# Side-chain substitutions in a minibinder against a bacterial cupin

The target was a bacterial cupin type-2 domain-containing protein: MHTRNLLNDIPSPLPTELFQDLVSTNHLWIERILSHGHQTAPGEWYDQDEHEWILVVQGEANLLFVDPQTQAQQSVQLGPGDHINIPARQKHRVEWTHPDMTTVWLCVFY

The starting design was an 82-residue minibinder: GEEEVEALREELVPMLDELADSESSEIRKKRLQVRKAFRAAFREYIAERAAYRAAGEEFDYSGIRNQLIEFINQAKELLAQQ

Co-folded model of the target and the binder:
Amino acid sequence: MHTRNLLNDIPSPLPTELFQDLVSTNHLWIERILSHGHQTAPGEWYDQDEHEWILVVQGEANLLFVDPQTQAQQSVQLGPGDHINIPARQKHRVEWTHPDMTTVWLCVFY
Amino acid sequence: GEEEVEALREELVPMLDELADSESSEIRKKRLQVRKAFRAAFREYIAERAAYRAAGEEFDYSGIRNQLIEFINQAKELLAQQ
Repeated sequence: MHTRNLLNDIPSPLPTELFQDLVSTNHLWIERILSHGHQTAPGEWYDQDEHEWILVVQGEANLLFVDPQTQAQQSVQLGPGDHINIPARQKHRVEWTHPDMTTVWLCVFY
Repeated sequence: GEEEVEALREELVPMLDELADSESSEIRKKRLQVRKAFRAAFREYIAERAAYRAAGEEFDYSGIRNQLIEFINQAKELLAQQ
């Protein structure tokens, strides 16, 4: 048994988002995601089959959601310790991540 | 195009979900390998599609289509073994 630290082994520079598989089972999946000023490309949305629970461990980010009934968009700001559960098939995108620091996300897909 | 990719994803996901509960540990392990490959392929597809759209170019869906068909074939083979 050994421990790992989500805040270790962060590359610099970080030209694209970095996805690291931490745990994979038949029923859930855990990743570390690293962002540094990266955002979802204009006009693109995630519309995934899994529920996704997200915790921001370090940094700052905005997520943008679309209400499927009204089409209204909602921006949600996340800083260290903030978490949100994104239901399956909920359209969302990374609107913004801090350009001057690395945002460290812990994501659970289920 | 995009509609065909979505239809293939909708075919694949339920098969992978069924295989997650297989009584065979070997089938569950192989199913996990397919699901990991699928997730990686789909992320690459979204990023590449976005780059083509930003450049105003038409995206060639044949790559992701062929990958999804291969994943579907693998899932079908595993379903037949359980």

The site spanned target strands carrying F19, W29 and F109 alongside the acidic D21 and E31. Target loops added the T25 to L28 segment and further acids, E44, D49 and E50. The binder made most of its contacts through helix 2, whose basic side chains formed a row of salt bridges, while helix 1 reached target N26, D49 and R89.

All structures and effects on binding came from a prediction model and its scoring of the interface, not from measurement.

## K36I+F38K

The helix 2 pair K36I+F38K scored above the starting design. Binder F38 had made no steady contact, whereas K38 formed salt bridges with target D49 and E50. I36 gave up the bridge to target D21 and rested against W29. A positive charge beside two acids is a plausible source of the gain, although the substitutions were not separated. This design became the current lead.

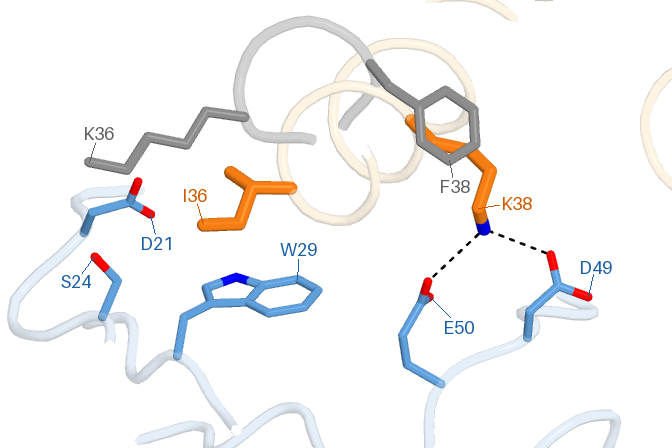
K36I+F38K, with old side chains in gray, new ones in orange, and target D21, S24, W29, D49 and E50 in blue. Throughout, dashed lines are the polar contacts of just the one model drawn; the text follows the consensus of the predictions, so the two can differ.

## R43M+A50S

R43M+A50S ranked far lower than the current lead. Binder R43, on helix 2, had lain against target F19 and Y46 while pairing with E31; methionine kept only F19. S50 touched target E44 just as alanine had, so the arginine was probably the more serious loss.

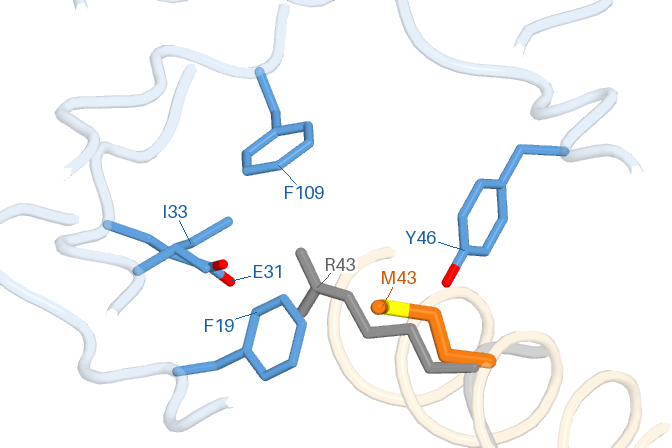
R43M beside target F19, E31 and Y46.

## R31L+R43K

Combining R31L with R43K gave a design far inferior by the score. Binder R31 had only grazed target N26, and leucine found no lasting partner. K43 retained target F19 and the E31 bridge, but binder positions 39, 43 and 46 all lost target Y46. Charge alone may not replace arginine's reach and flat guanidinium group, though R31L could share the blame.

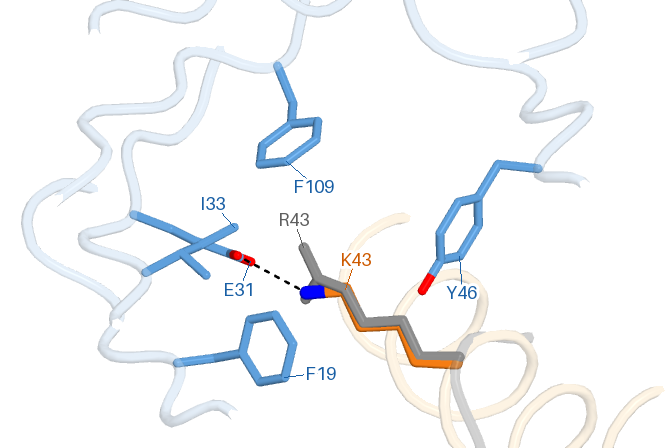
R43K with target F19, E31 and Y46.

## L32R+R43M

The L32R+R43M design scored far below the current lead. On helix 2, R32 gained hydrogen bonds to target S24 and the T25 backbone but lost leucine's packing against L28 and W29. M43 could not bridge to target E31. Binder R39 took up that acid while losing other partners, which evidently did not compensate.

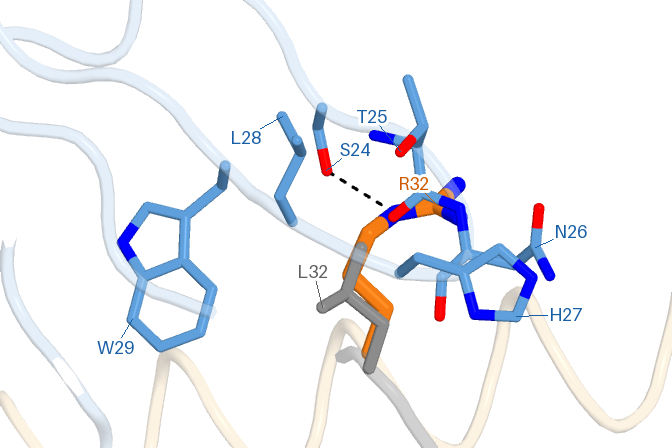
L32R against target S24 through W29.

## R35L+R43H

R35L+R43H ranked lower. L35 stayed against target W29 but lost arginine's bridge to E50 and hydrogen bond to the Y110 backbone. H43 lost target E31, yet touched F19 and Y46 and hydrogen-bonded to the latter, perhaps explaining why the drop was milder than in the preceding designs.

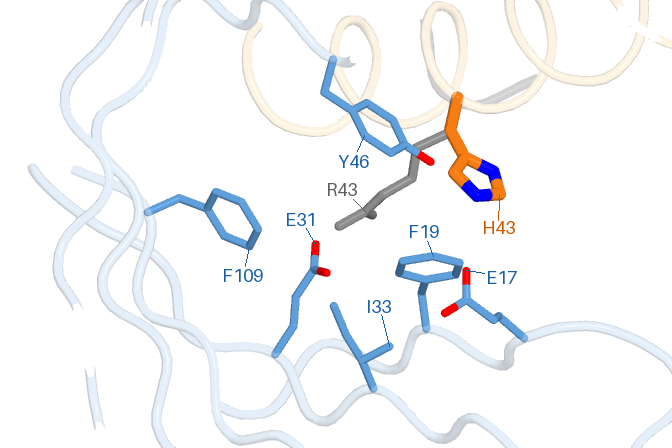
R43H near target F19, E31 and Y46.

## R43G

On its own, R43G was far inferior by the score. Glycine made no steady target contact, and binder R39 and I46 also came away from target Y46. This isolated the importance of position 43, although glycine's poor helix propensity may have added to the cost.

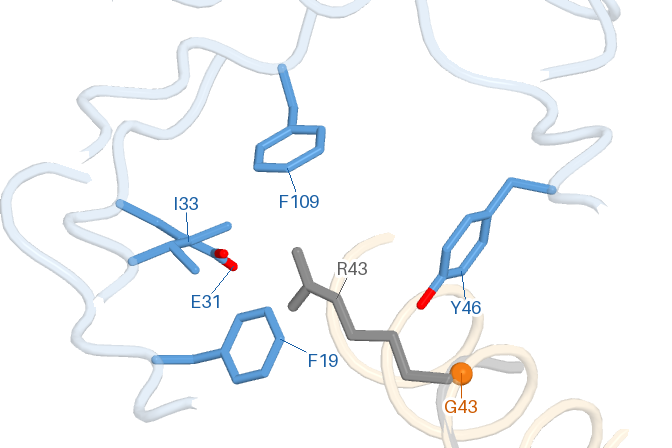
R43G opposite target F19, E31 and Y46.

## R39F

R39F scored above the current lead and was carried forward. In the middle of helix 2, phenylalanine kept the packing against target W29, Q48 and F109, while giving up Y46, the Q48 hydrogen bond and a bridge to E52. The two target aromatics apparently suited a ring better than a charged group, which is costly to take out of water.

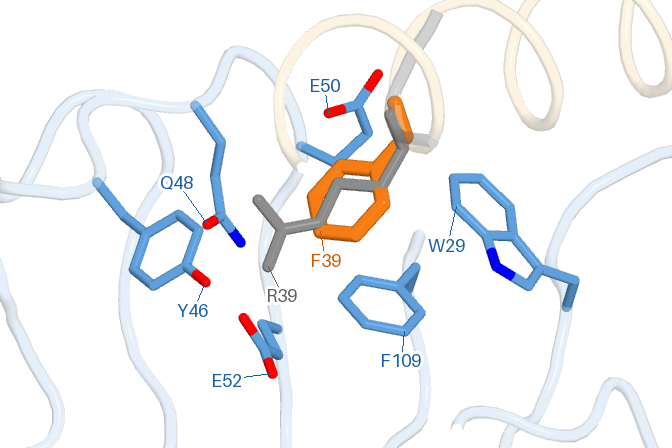
R39F among target W29, Y46, Q48, E52 and F109.

## R9E

The charge reversal R9E ranked far lower. Binder R9, on helix 1, had bridged to target D49 despite sitting near target R89. The variant could not be placed reliably, so its contacts are unknown, but repulsion from D49 is a reasonable inference.

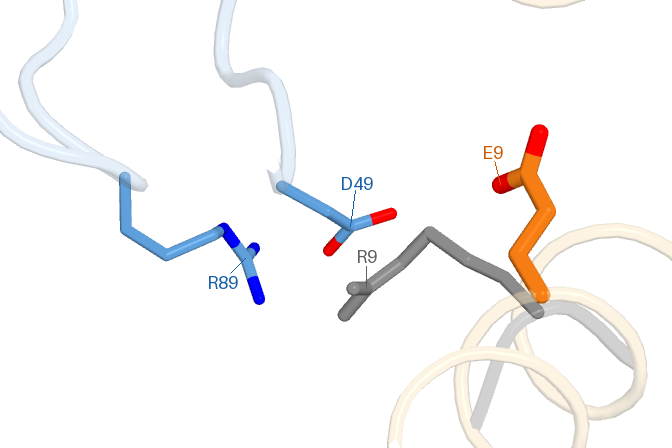
R9E laid onto the earlier design's pose, with target D49 and R89.

## K29F+R43F

With K29F+R43F, the design scored far below the current lead and had no dependable binding pose. Binder K29 had merely brushed target N26, whereas R43 had held F19 and E31. Removing that salt bridge seems the likelier cause.

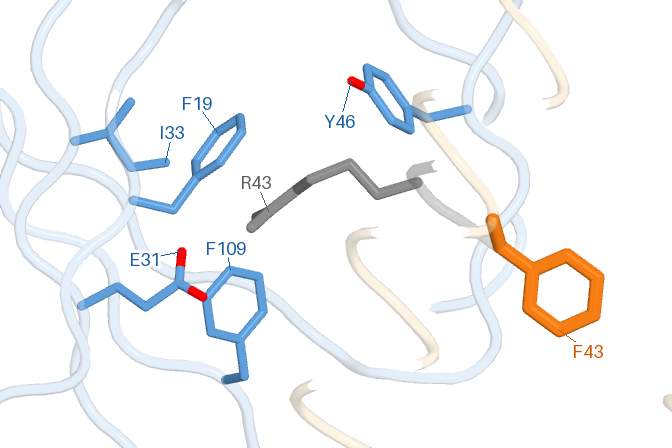
R43F superimposed on the earlier design's pose, near target F19 and E31.

## K38Y+R49K

K38Y+R49K was far inferior by the score, and its placement was uncertain. Tyrosine removed the charge that had paired with target D49 and E50, while lysine shortened the side chain that had reached target E44. The first is the harsher chemical change, but neither was tested alone.

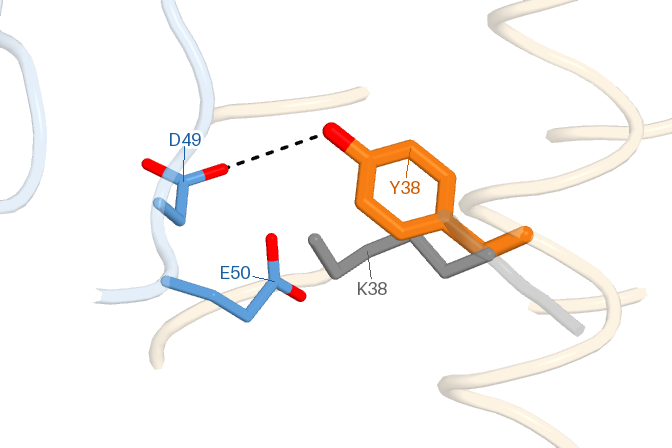
K38Y with target D49 and E50.

## L32F+I36K

L32F+I36K ranked higher and became the current lead. F32 lay along target T25 through W29, gaining H27 and losing S24 relative to leucine. The restored K36 recovered the bridge to target D21 and hydrogen-bonded to S24 while still touching W29. Lysine can serve both purposes, with methylenes for the ring and an amine for the acid. Either substitution may have offset the few contacts lost elsewhere.

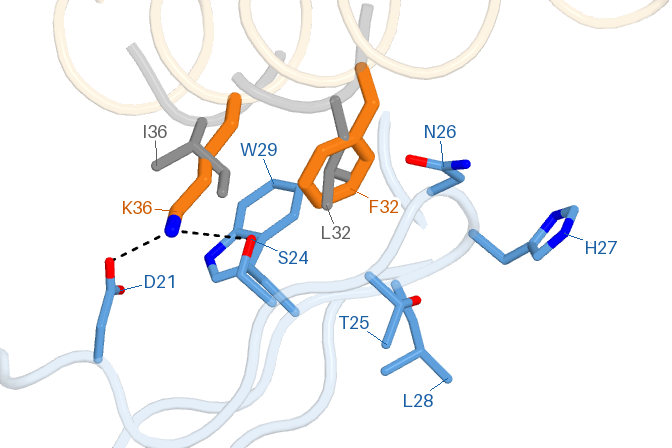
L32F+I36K beside target D21 and S24 through W29.

## R43S+R53K

The R43S+R53K design scored far lower, with no reliable pose to inspect. Serine is too short to replace arginine against target F19 and E31, and it carries no charge. Farther along helix 2, lysine might also have disturbed the bridge R53 had made to target E44.

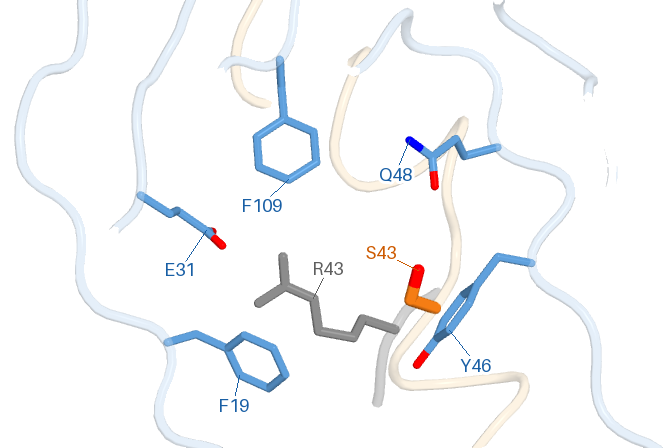
R43S laid onto the earlier design's pose, with target F19, E31 and Y46.

## R9F+I46N

R9F+I46N ranked far below the current lead. The substitutions removed the charge facing target D49 and put a polar side chain where isoleucine had touched target E44. The model found no convincing arrangement, but the result agreed with a preference for arginine at binder position 9.

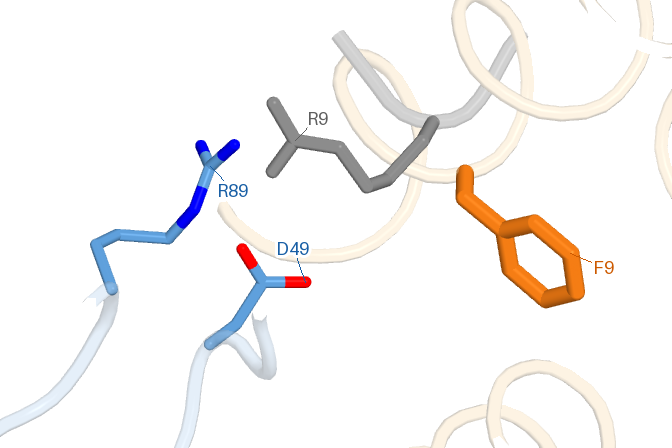
R9F overlaid on the earlier design's pose, beside target D49 and R89.

## F42M+A47I

F42M+A47I was superior by the score, and both substitutions were kept. Binder position 42 made no steady target contact before or after, but I47 reached target F19, which alanine had not. Binder I46 shifted from target E44 to Y46, and binder V13 regained target D49. Better hydrophobic cover of F19 is the simplest explanation, though M42 may have acted indirectly.

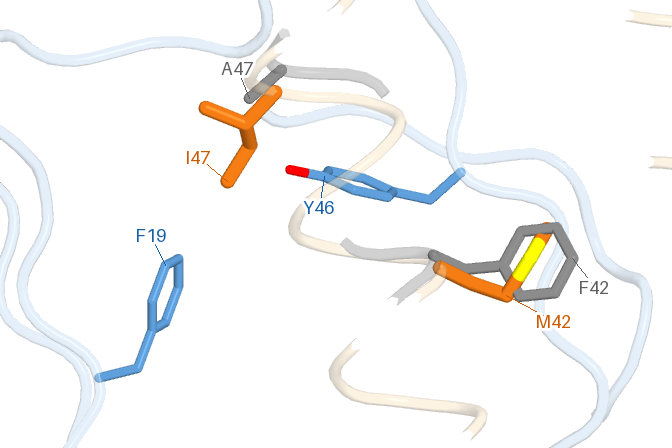
F42M+A47I with target F19 and Y46.

## R43V+A50H

R43V+A50H scored far below the current lead and could not be positioned with confidence. Valine cannot form the bridge to target E31, and histidine may have been too bulky where alanine had sat against target E44.

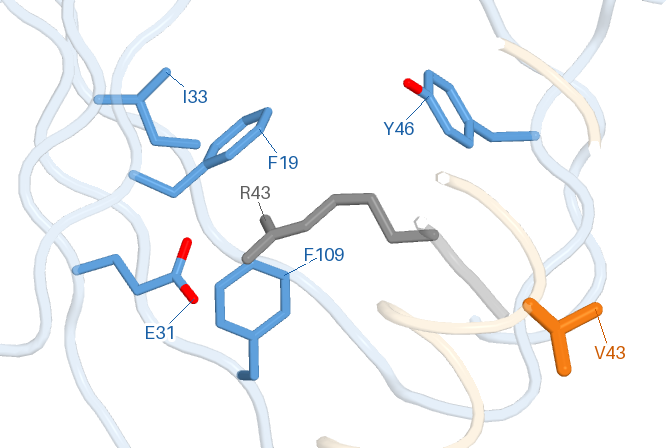
R43V laid onto the earlier design's pose, near target F19, E31 and Y46.

## R9E+F32V

The pair R9E+F32V was inferior by the score. E9 put a negative charge beside target D49 in place of a salt bridge. V32 kept target N26 and H27 but lost T25, L28 and W29. Both changes look unfavorable, and the contacts do not clearly explain why the drop was smaller than for R9E alone on an earlier lead.

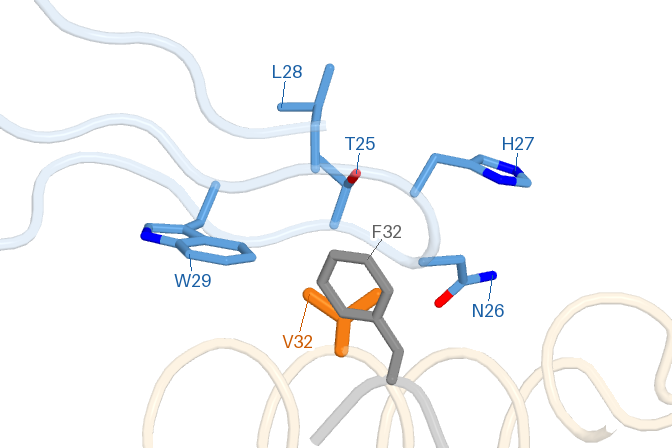
F32V against target T25 through W29.

## F32Y+R43V

F32Y+R43V ranked far lower and gave no trustworthy pose. Losing arginine's contacts with target F19 and E31 could account for that, so the design said little about whether binder position 32 tolerates an added hydroxyl.

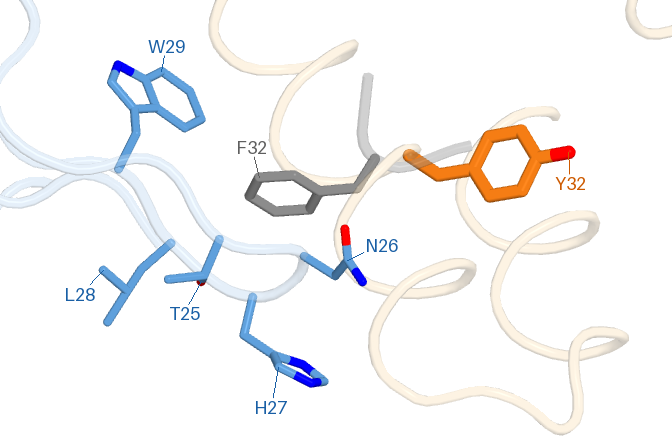
F32Y superimposed on the earlier design's pose, with target T25 through W29.

## K36V+R49K

K36V+R49K scored below the current lead. V36 still touched target W29 but lost the D21 bridge and the S24 hydrogen bond. Because K49 preserved the bridge to target E44, position 36 was the more likely source of the decline.

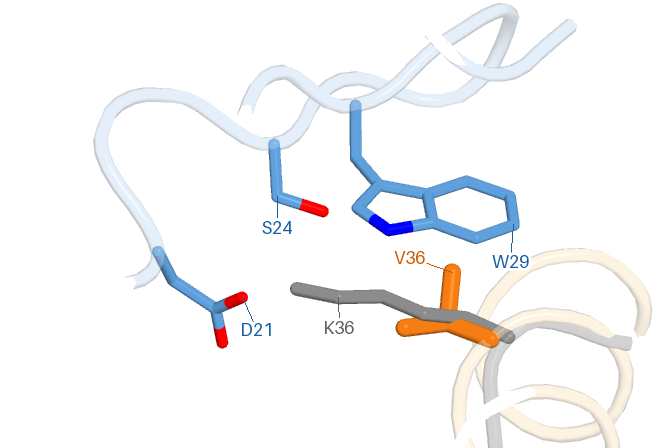
K36V beside target D21, S24 and W29.

## The final design and what the target wants

The best design carried L32F+F38K+R39F+F42M+A47I, with position 36 back at its original lysine. It ranked far higher than the start, and its interface was predicted with confidence.

Its sequence was: GEEEVEALREELVPMLDELADSESSEIRKKRFQVRKAKFAAMREYIIERAAYRAAGEEFDYSGIRNQLIEFINQAKELLAQQ

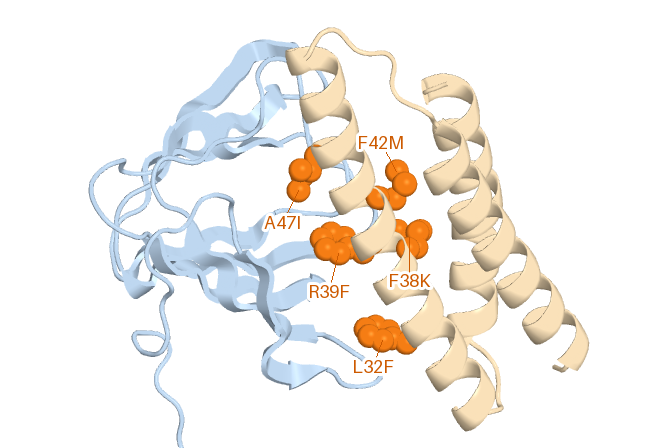
The final complex, with the target in pale blue, the binder in pale orange and side chains that differ from the start as orange spheres.

The predictions favored a helix that matched the target's acids with long basic side chains. The clearest case was binder R43, against target F19 and E31: every design that replaced it ranked lower, even with lysine. Binder K36 paired with target D21, K38 with target D49 and E50, and R49 and R53 with target E44. R35 held the backbone of target Y110, and R9 reached target D49 from helix 1.

Between those charges, the predictions favored large hydrophobic side chains: binder F39 against target W29 and F109, F32 along target T25 through W29, and I47 on target F19. Of these, only F39 was tested alone. They disfavored replacing R43 or R9 and, on the weaker evidence of paired substitutions, putting valine at binder position 32 or 36 or removing the positive charge at 38.